Side-chain swaps in a minibinder against a HicA toxin

The target is a HicA family addiction module toxin from Burkholderiaceae.

Target sequence: MSKHFSSDKDMHAAIASLVRDGWTHQTKGRGKHPKVIAPNGRAMSYPLTPSDWRAVRNLRRDAARLAALPRGKSRQG

Starting binder sequence: SNPLDDAIDDAFDVGDEVDELDLPPDSVISYYQWVLQDLDAAWNSFPGQRSARARRRYRRFRRRARRAIRRARRAQ

The predicted pose of the binder on its target:
């Protein structure tokens, strides 16, 4: 079954690549943005229809950075 | 809650994610720009009355986003 991650083909390809690499895709709820969840449990929201090509490039770079962090976010403080 | 309130809540949630991850300046700019664009679209397309609370929260988020973008641009 084909998943629709974004109306923008570059964003769709970026999200699809993350999913192939073991990330979990969480579809958007009412009034919310969709998310990708790294294997370490950290999540990142993304625009369903990005207005700026940099959003796609930055997502791929930031996803790699986010996946390299320790599991979950650091303790508060 | 209604779709406008949900969109405002989501904007704040995304902003919190961005601030927590301590992303590079160009990413901070990009995330806040698209969140603002989506929030503005929800605000402008909402067919009902916009409560005083919704307007206050909408303006608050826009100020937060503009400040974050300005700081990130200075850090580049």
């Amino acid at each position: 079954m084909s998943k629709h991650f974004s109306s923008d083909k570059d964003m769709h390809a970026a999200i699809a690549s993350l999913v192939r690499d073991g990330w979990t895709h969480q579809t958007k709820g009412r009034g919310k943005h969709p998310k990708v969840i790294a294997p370490n449990g950290r999540a990142m929201s993304y625009p369903l229809t990005p207005s700026d090509w940099r959003a796609v490039r930055n997502l791929r770079r930031d996803a790699a950075r986010l996946a390299a962090l320790p599991r979950g976010k650091s303790r508060q403080g | 809650s209604n779709p406008l309130d949900d969109a405002i809540d989501d904007a704040f949630d995304v902003g919190d994610e961005v601030d927590e991850l301590d992303l590079p300046p160009d990413s901070v700019i990009s995330y806040y720009q698209w969140v603002l664009q989506d929030l503005d679209a929800a605000w402008n397309s909402f067919p009902g009355q916009r409560s005083a609370r919704a307007r206050r929260r909408y303006r608050r988020f826009r100020r937060r986003a503009r400040r974050a973008i300005r700081r990130a641009r200075r850090a580049q």

Every structure and outcome here is a computational prediction, and none has been confirmed by experiment.

What does Ala7Tyr/Trp34Val do to the starting binder, our first parent sequence? The variant underperforms in silico. In the binder's second helix, Trp34 lies against target His33, Ser45, Tyr46 and Pro47, while first-helix Ala7 grazes target Gly31. Valine probably cannot cover the same surface, but the variant has no reliable placement on the target to show this.

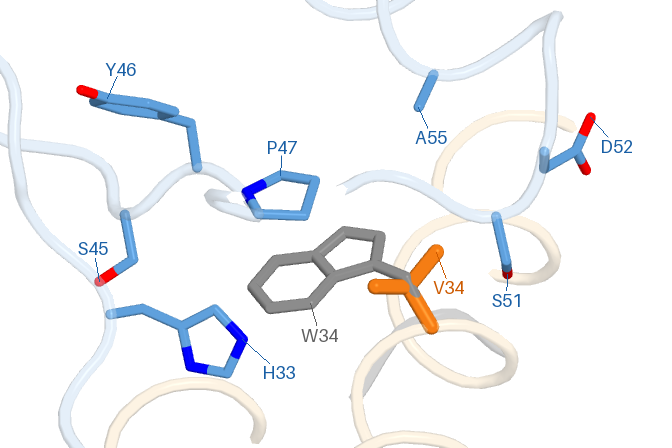
Trp34Val near target His33, Tyr46 and Pro47, with the old side chain gray, the new one orange and target residues blue. These views use one predicted model apiece and draw its polar contacts as dashes; the discussion ignores those that don't recur across predictions.

How does Ser1Glu/Glu17Ser fare? Predicted binding is weaker, with no dependable pose. Terminal Ser1 only brushes target Arg30, but first-helix Glu17 forms a salt bridge with target Lys35 and hydrogen-bonds to Ser45. Serine may be too short to reach either.

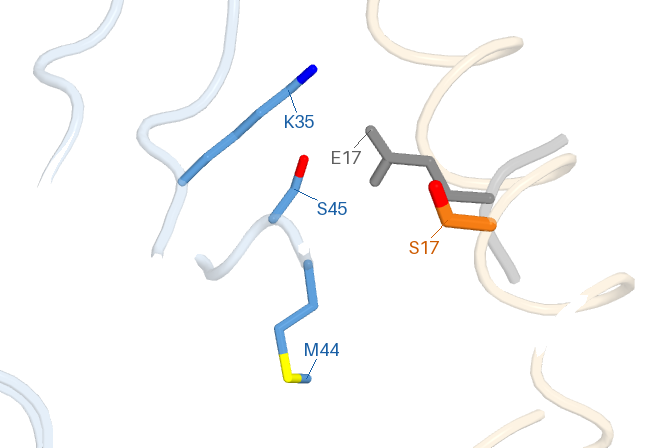
Glu17Ser beside target Lys35, Met44 and Ser45.

What about Leu21Lys/Pro24Ile/Ser30Asp? It underperforms in silico, and its placement is uncertain. Leu21 ends the first helix against target Leu66, whereas loop Pro24 and second-helix Ser30 make only glancing contacts. A lysine might be unwelcome near target Arg42 and Arg65.

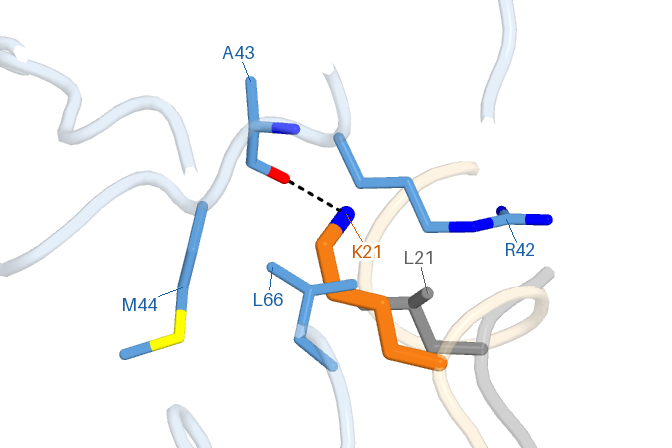
Leu21Lys near target Arg42, Met44 and Leu66.

What happens when Glu20Tyr/Leu21Trp puts aromatic rings at the first helix's end? Predicted binding weakens. Glu20 has no consistent partner to lose, so crowding where Leu21 meets target Leu66 is plausible, though the pose is too doubtful to tell.

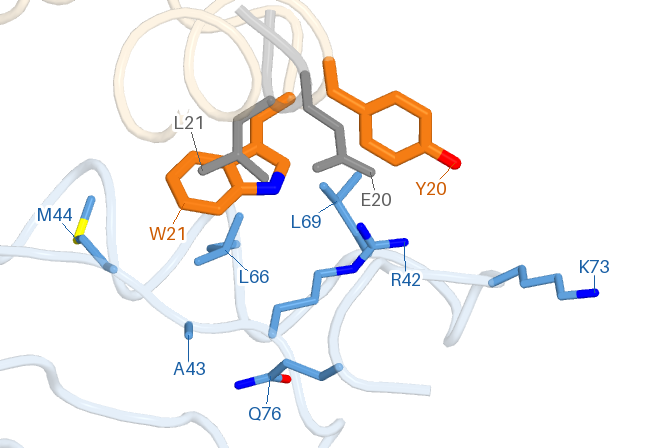
Glu20Tyr/Leu21Trp with target Arg42, Leu66 and Leu69.

How does the second helix respond to Asp26Trp/Ser27Gln? This variant underperforms in silico and finds no convincing pose. Asp26 pairs with target Arg61, and Ser27 hydrogen-bonds to target Arg61 and Asp62. That charged patch may suit short polar side chains better than bulky ones.

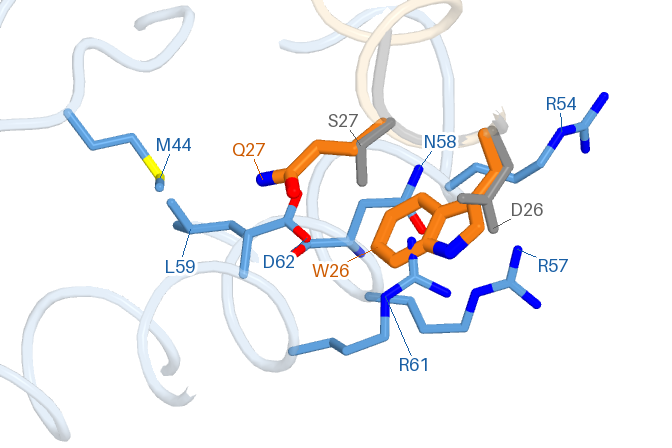
Asp26Trp/Ser27Gln laid onto the parent's pose, near target Asn58, Arg61 and Asp62.

And Trp34His/Asp38Val, farther along that helix? Weaker predicted binding follows. The swaps shrink the large ring and remove the carboxylate that hydrogen-bonds to target His33. Either loss could matter, and the new contacts cannot be trusted.

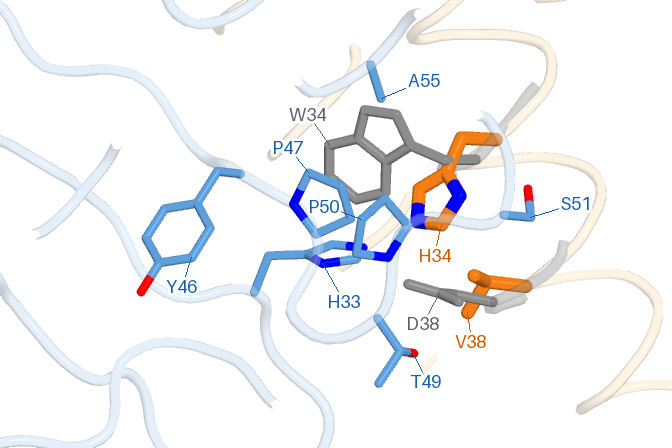
Trp34His/Asp38Val around target His33, Tyr46 and Pro47.

What comes of Ser1Asn/Leu23Val/Ser27Thr? It underperforms in silico, leaving its orientation unresolved. Ser1 is peripheral, but loop Leu23 and helical Ser27 both meet target Asp62. Valine and threonine branch close to the backbone, which may spoil that fit.

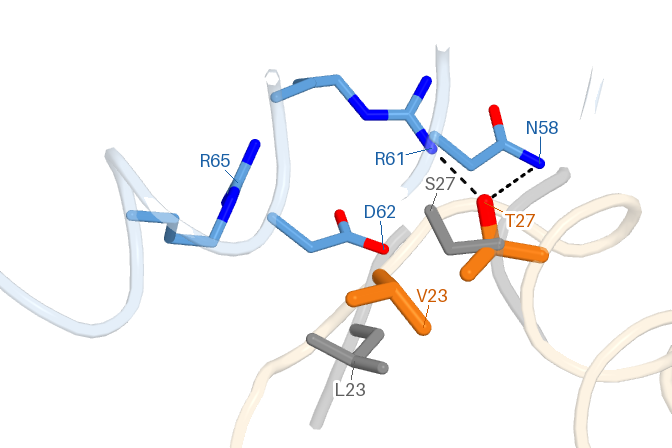
Leu23Val/Ser27Thr near target Arg61, Asp62 and Arg65.

How does Leu21Asn/Asp22Gly/Gln37Arg compare? Predicted binding is much stronger, and this becomes the parent sequence. Asn21 still rests against target Leu66 and adds a hydrogen bond to the backbone of Ala43, a natural partner for an amide. Hydrogen bonds to target Arg65 and Ser51 disappear, with loop Gly22 and second-helix Arg37 merely skimming those residues. Elsewhere, binder Asp6, Asp10 and Pro24 gain contacts with target Lys32, Lys28 and Arg65, respectively. The amide and a more flexible loop may help the binder settle, but no swap can take the credit alone.

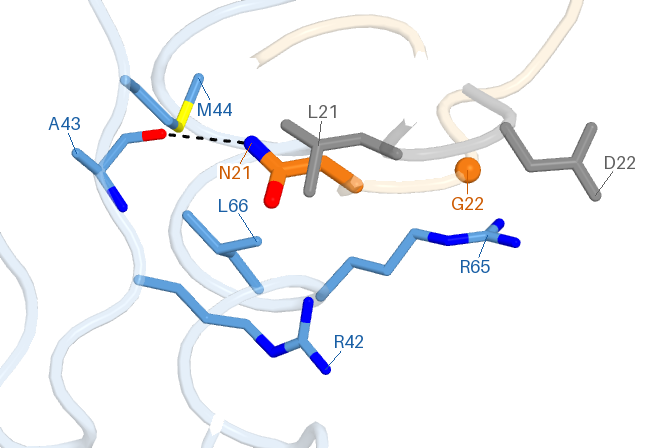
Leu21Asn/Asp22Gly beside target Ala43, Arg65 and Leu66.

What does Asp13Trp/Trp34His do to this parent? The variant underperforms by a wide margin in silico. First-helix Trp13 leans on target Lys35, but His34 keeps only Pro47 of the tryptophan's target partners. The added contact apparently cannot replace that broad coverage.

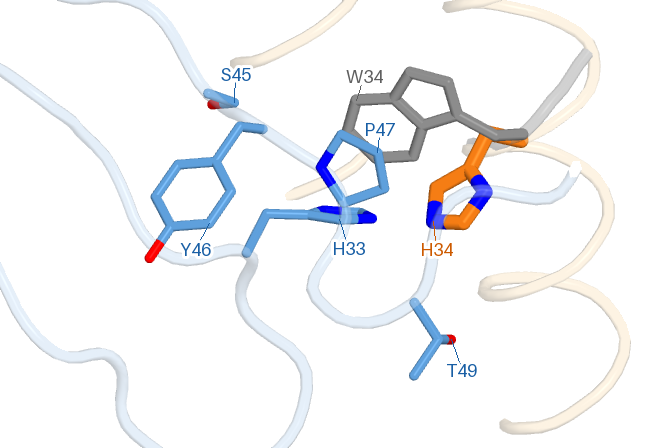
Trp34His with target His33, Ser45, Tyr46 and Pro47.

Where does Asp13Asn/Pro24Trp/Trp34Asn land? Its predicted binding is far weaker. Asn13 scarcely reaches the target, and although Trp24 spans target Arg61 and Arg65, Asn34 retains only target Pro47. Losing the large ring at 34 is again a likely cost.

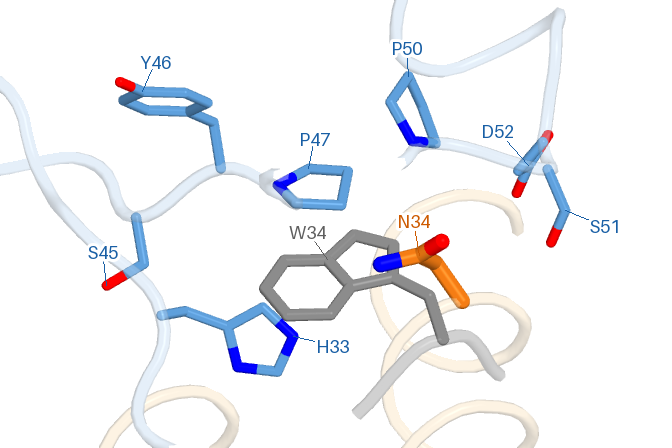
Trp34Asn near target His33, Tyr46 and Pro47.

What about Asp13Trp/Pro24Asp? It underperforms heavily in silico. Asp24 forms a salt bridge with target Arg65, and Trp13 meets target Arg30 and Gly31. However, binder Asp10 loses target Lys28, and binder Val14 loses target Ser45. These mixed changes do not readily explain so large a drop, though proline may help shape the loop.

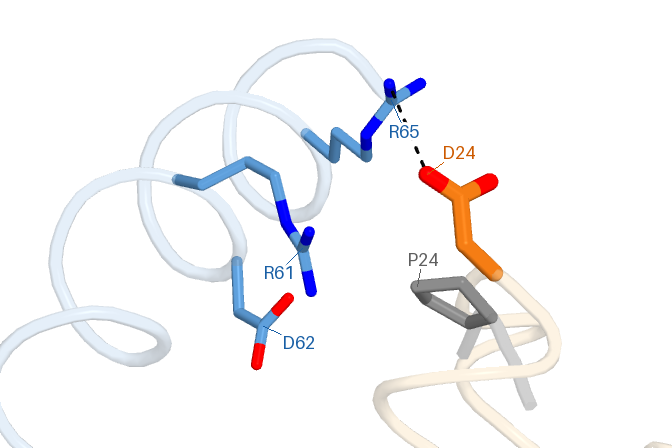
Pro24Asp beside target Arg61, Asp62 and Arg65.

How does the first helix take Val14Tyr/Asn21Gln? Predicted binding is much weaker, and no credible pose emerges. Tyrosine may be too large where Val14 meets target Ser45, while glutamine's extra carbon could misalign the hydrogen bond to target Ala43.

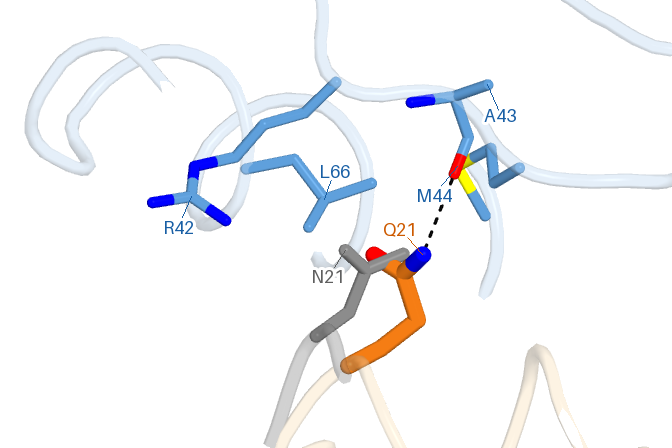
Asn21Gln near target Arg42, Ala43 and Leu66.

What follows from Glu17Asn/Tyr31Gln/Arg37Met? The combination underperforms in silico. Asn17 still touches target Ala43 but loses the hydrogen bonds to Ser45. In the second helix, Gln31 gives up tyrosine's hold on target Met44 and the Ser45 backbone, and Met37 finds no regular partner. A looser grip on this target strand may be responsible.

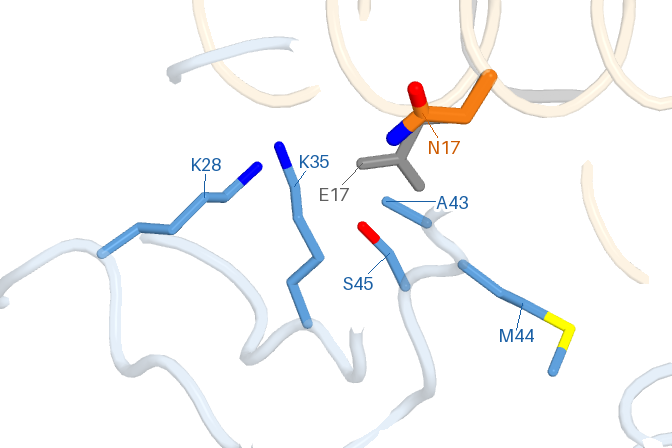
Glu17Asn with target Lys35, Ala43 and Ser45.

What is the effect of Asp10Leu/Glu17Asp? Predicted binding weakens sharply, and the pose becomes unreliable. First-helix Asp10 pairs with target Lys28 and hydrogen-bonds to His33, neither of which a leucine side chain can do. Aspartate at 17 keeps the charge but shortens the reach toward target Ser45.

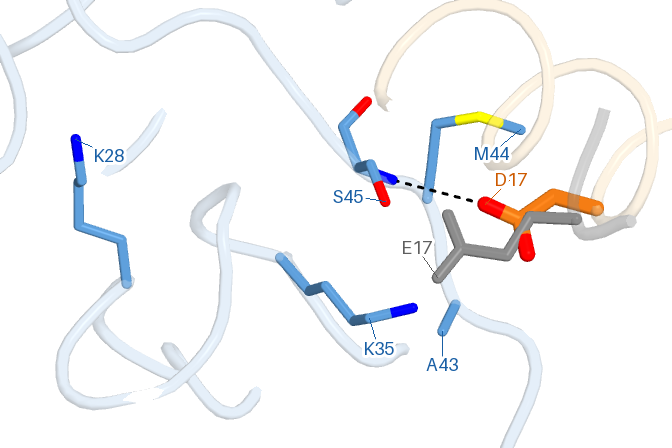
Glu17Asp near target Lys28, Lys35 and Ser45.

How does Asn2Arg/Tyr31Gln fare? It outperforms the parent sequence in silico and replaces it. Near the binder's start, Arg2 just brushes target Arg30. Gln31 only grazes target Met44 and Asp62, while binder Glu17 sits more snugly against target Ser45. These contacts do not clearly explain the gain, but Tyr31 appears dispensable.

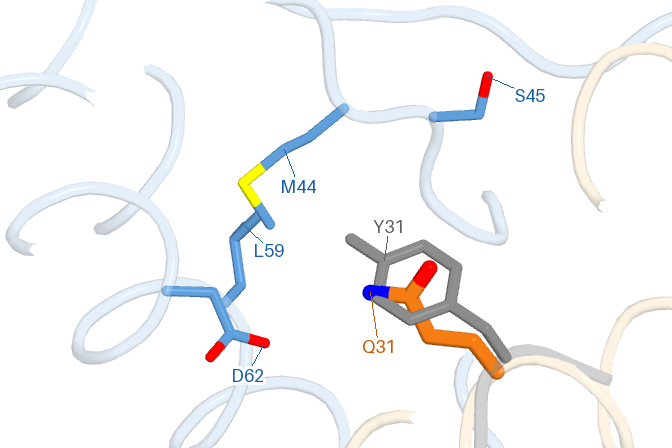
Tyr31Gln beside target Met44, Ser45 and Asp62.

What happens with Glu17Asp/Asn21Asp? The variant greatly underperforms in silico. Both aspartates form salt bridges with target Arg75, and Asp17 also pairs with target Lys35. Yet position 17 leaves target Ala43, Met44 and Ser45, and the first helix loses packing against target Arg30 and Lys32. Extra charge pairs seem a poor trade for that fit.

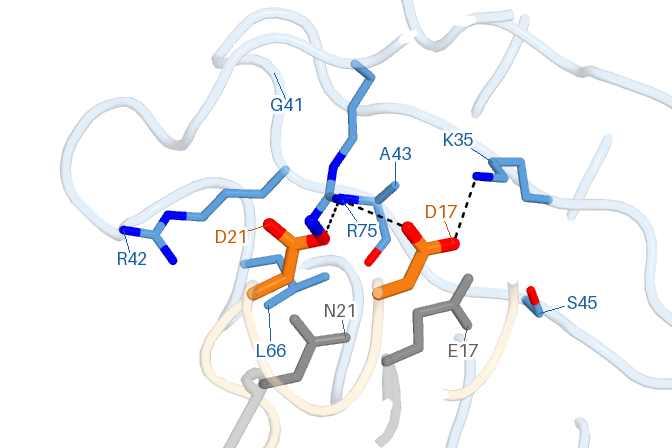
Glu17Asp/Asn21Asp with target Lys35, Arg42, Ala43 and Arg75.

And Pro3Tyr/Glu17Lys? Predicted binding is stronger, so both swaps join the parent sequence. At the start of the first helix, Tyr3 covers target Gly31 as well as Arg30. Lys17 forfeits the hydrogen bonds to target Ser45 but lies against Ala43 and Lys35, despite the latter's matching charge. Binder Ser1 gains a hydrogen bond to target Arg30, and binder Asp13 a salt bridge to target Lys35. Length may matter more than charge at 17, or Tyr3 may be offsetting a cost there.

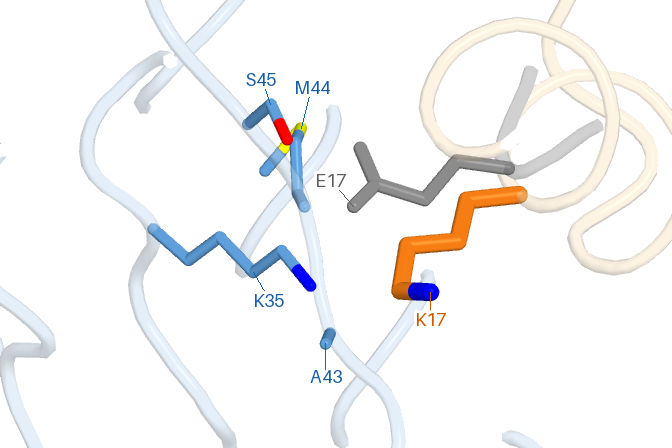
Glu17Lys beside target Lys35, Ala43 and Ser45.

What does Ser1Lys/Leu23Val/Asp38Asn bring? Predicted binding is far weaker. Lys1 lets go of target Arg30, perhaps through charge repulsion, and Val23 no longer reaches target Asp62. Asn38 touches target His33 without hydrogen-bonding to it. The binder also shifts, losing its Asp6 salt bridge to target Arg30 and its hydrogen bonds to target Arg42.

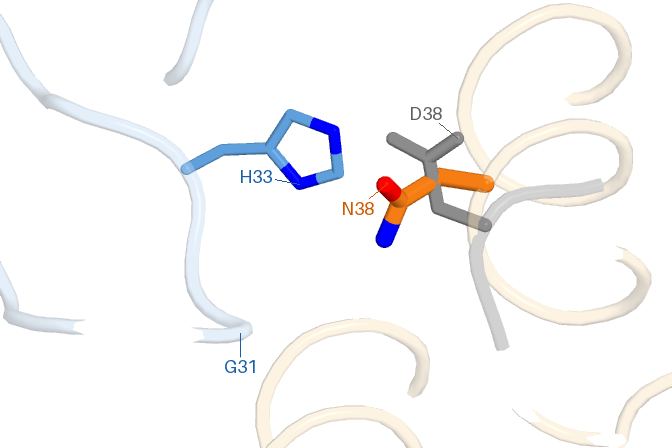
Asp38Asn near target Gly31 and His33.

How does the loop respond to Leu23Tyr/Pro24Ile? This variant underperforms in silico. Tyr23 stays against target Asp62, but Ile24 meets target Arg61 instead of Arg65, and binder Glu20 loses its backbone hydrogen bond to target Arg42. Removing the rigid proline may reshape the turn.

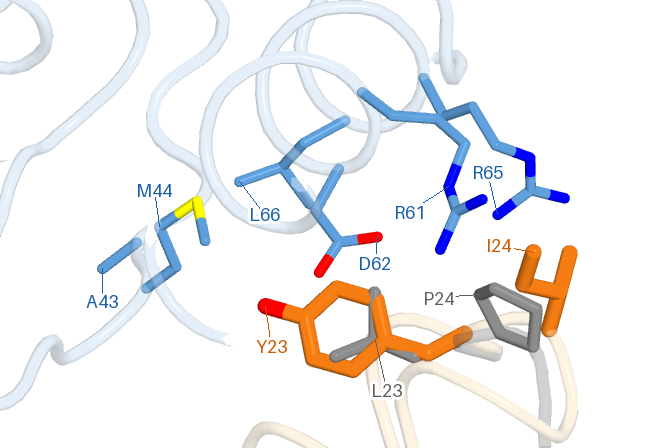
Leu23Tyr/Pro24Ile with target Arg61, Asp62 and Arg65.

The best design overall carries Asn2Arg/Pro3Tyr/Glu17Lys/Leu21Asn/Asp22Gly/Tyr31Gln/Gln37Arg. It far outperforms the start in silico, with a confidently predicted interface.

Final binder sequence: SRYLDDAIDDAFDVGDKVDENGLPPDSVISQYQWVLRDLDAAWNSFPGQRSARARRRYRRFRRRARRAIRRARRAQ

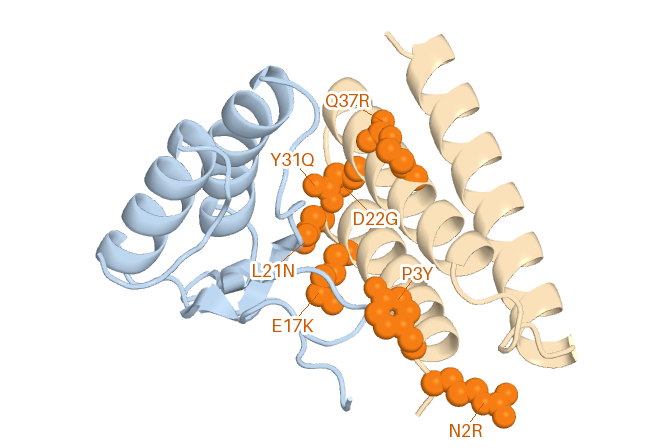
The final complex, with the target pale blue, the binder pale orange and side chains that differ from the start as orange spheres.

The predictions favor a binder that combines a broad aromatic contact with well-placed polar groups. Binder Trp34 covers target His33 and Ser45 through Pro47, while aspartates at binder positions 10 and 38 hydrogen-bond to that histidine. Aspartates at 6, 13 and 26 pair with target Arg30, Lys35 and Arg61, respectively, and binder Ser1 and Tyr3 also hold that Arg30. Amides at 21 and 31 bond to the target backbone at Ala43 and Ser45 in the final model, with a long side chain at 17 alongside. Binder Leu23, Pro24 and a small Ser27 fit the target helix bearing Arg61, Asp62 and Arg65.

The predictions disfavor shrinking binder positions 17 or 34, replacing Pro24, enlarging Ser27, or removing those aspartates, and new salt bridges alone are no guarantee of improvement. Because every variant combines swaps, these preferences for individual positions remain inferences.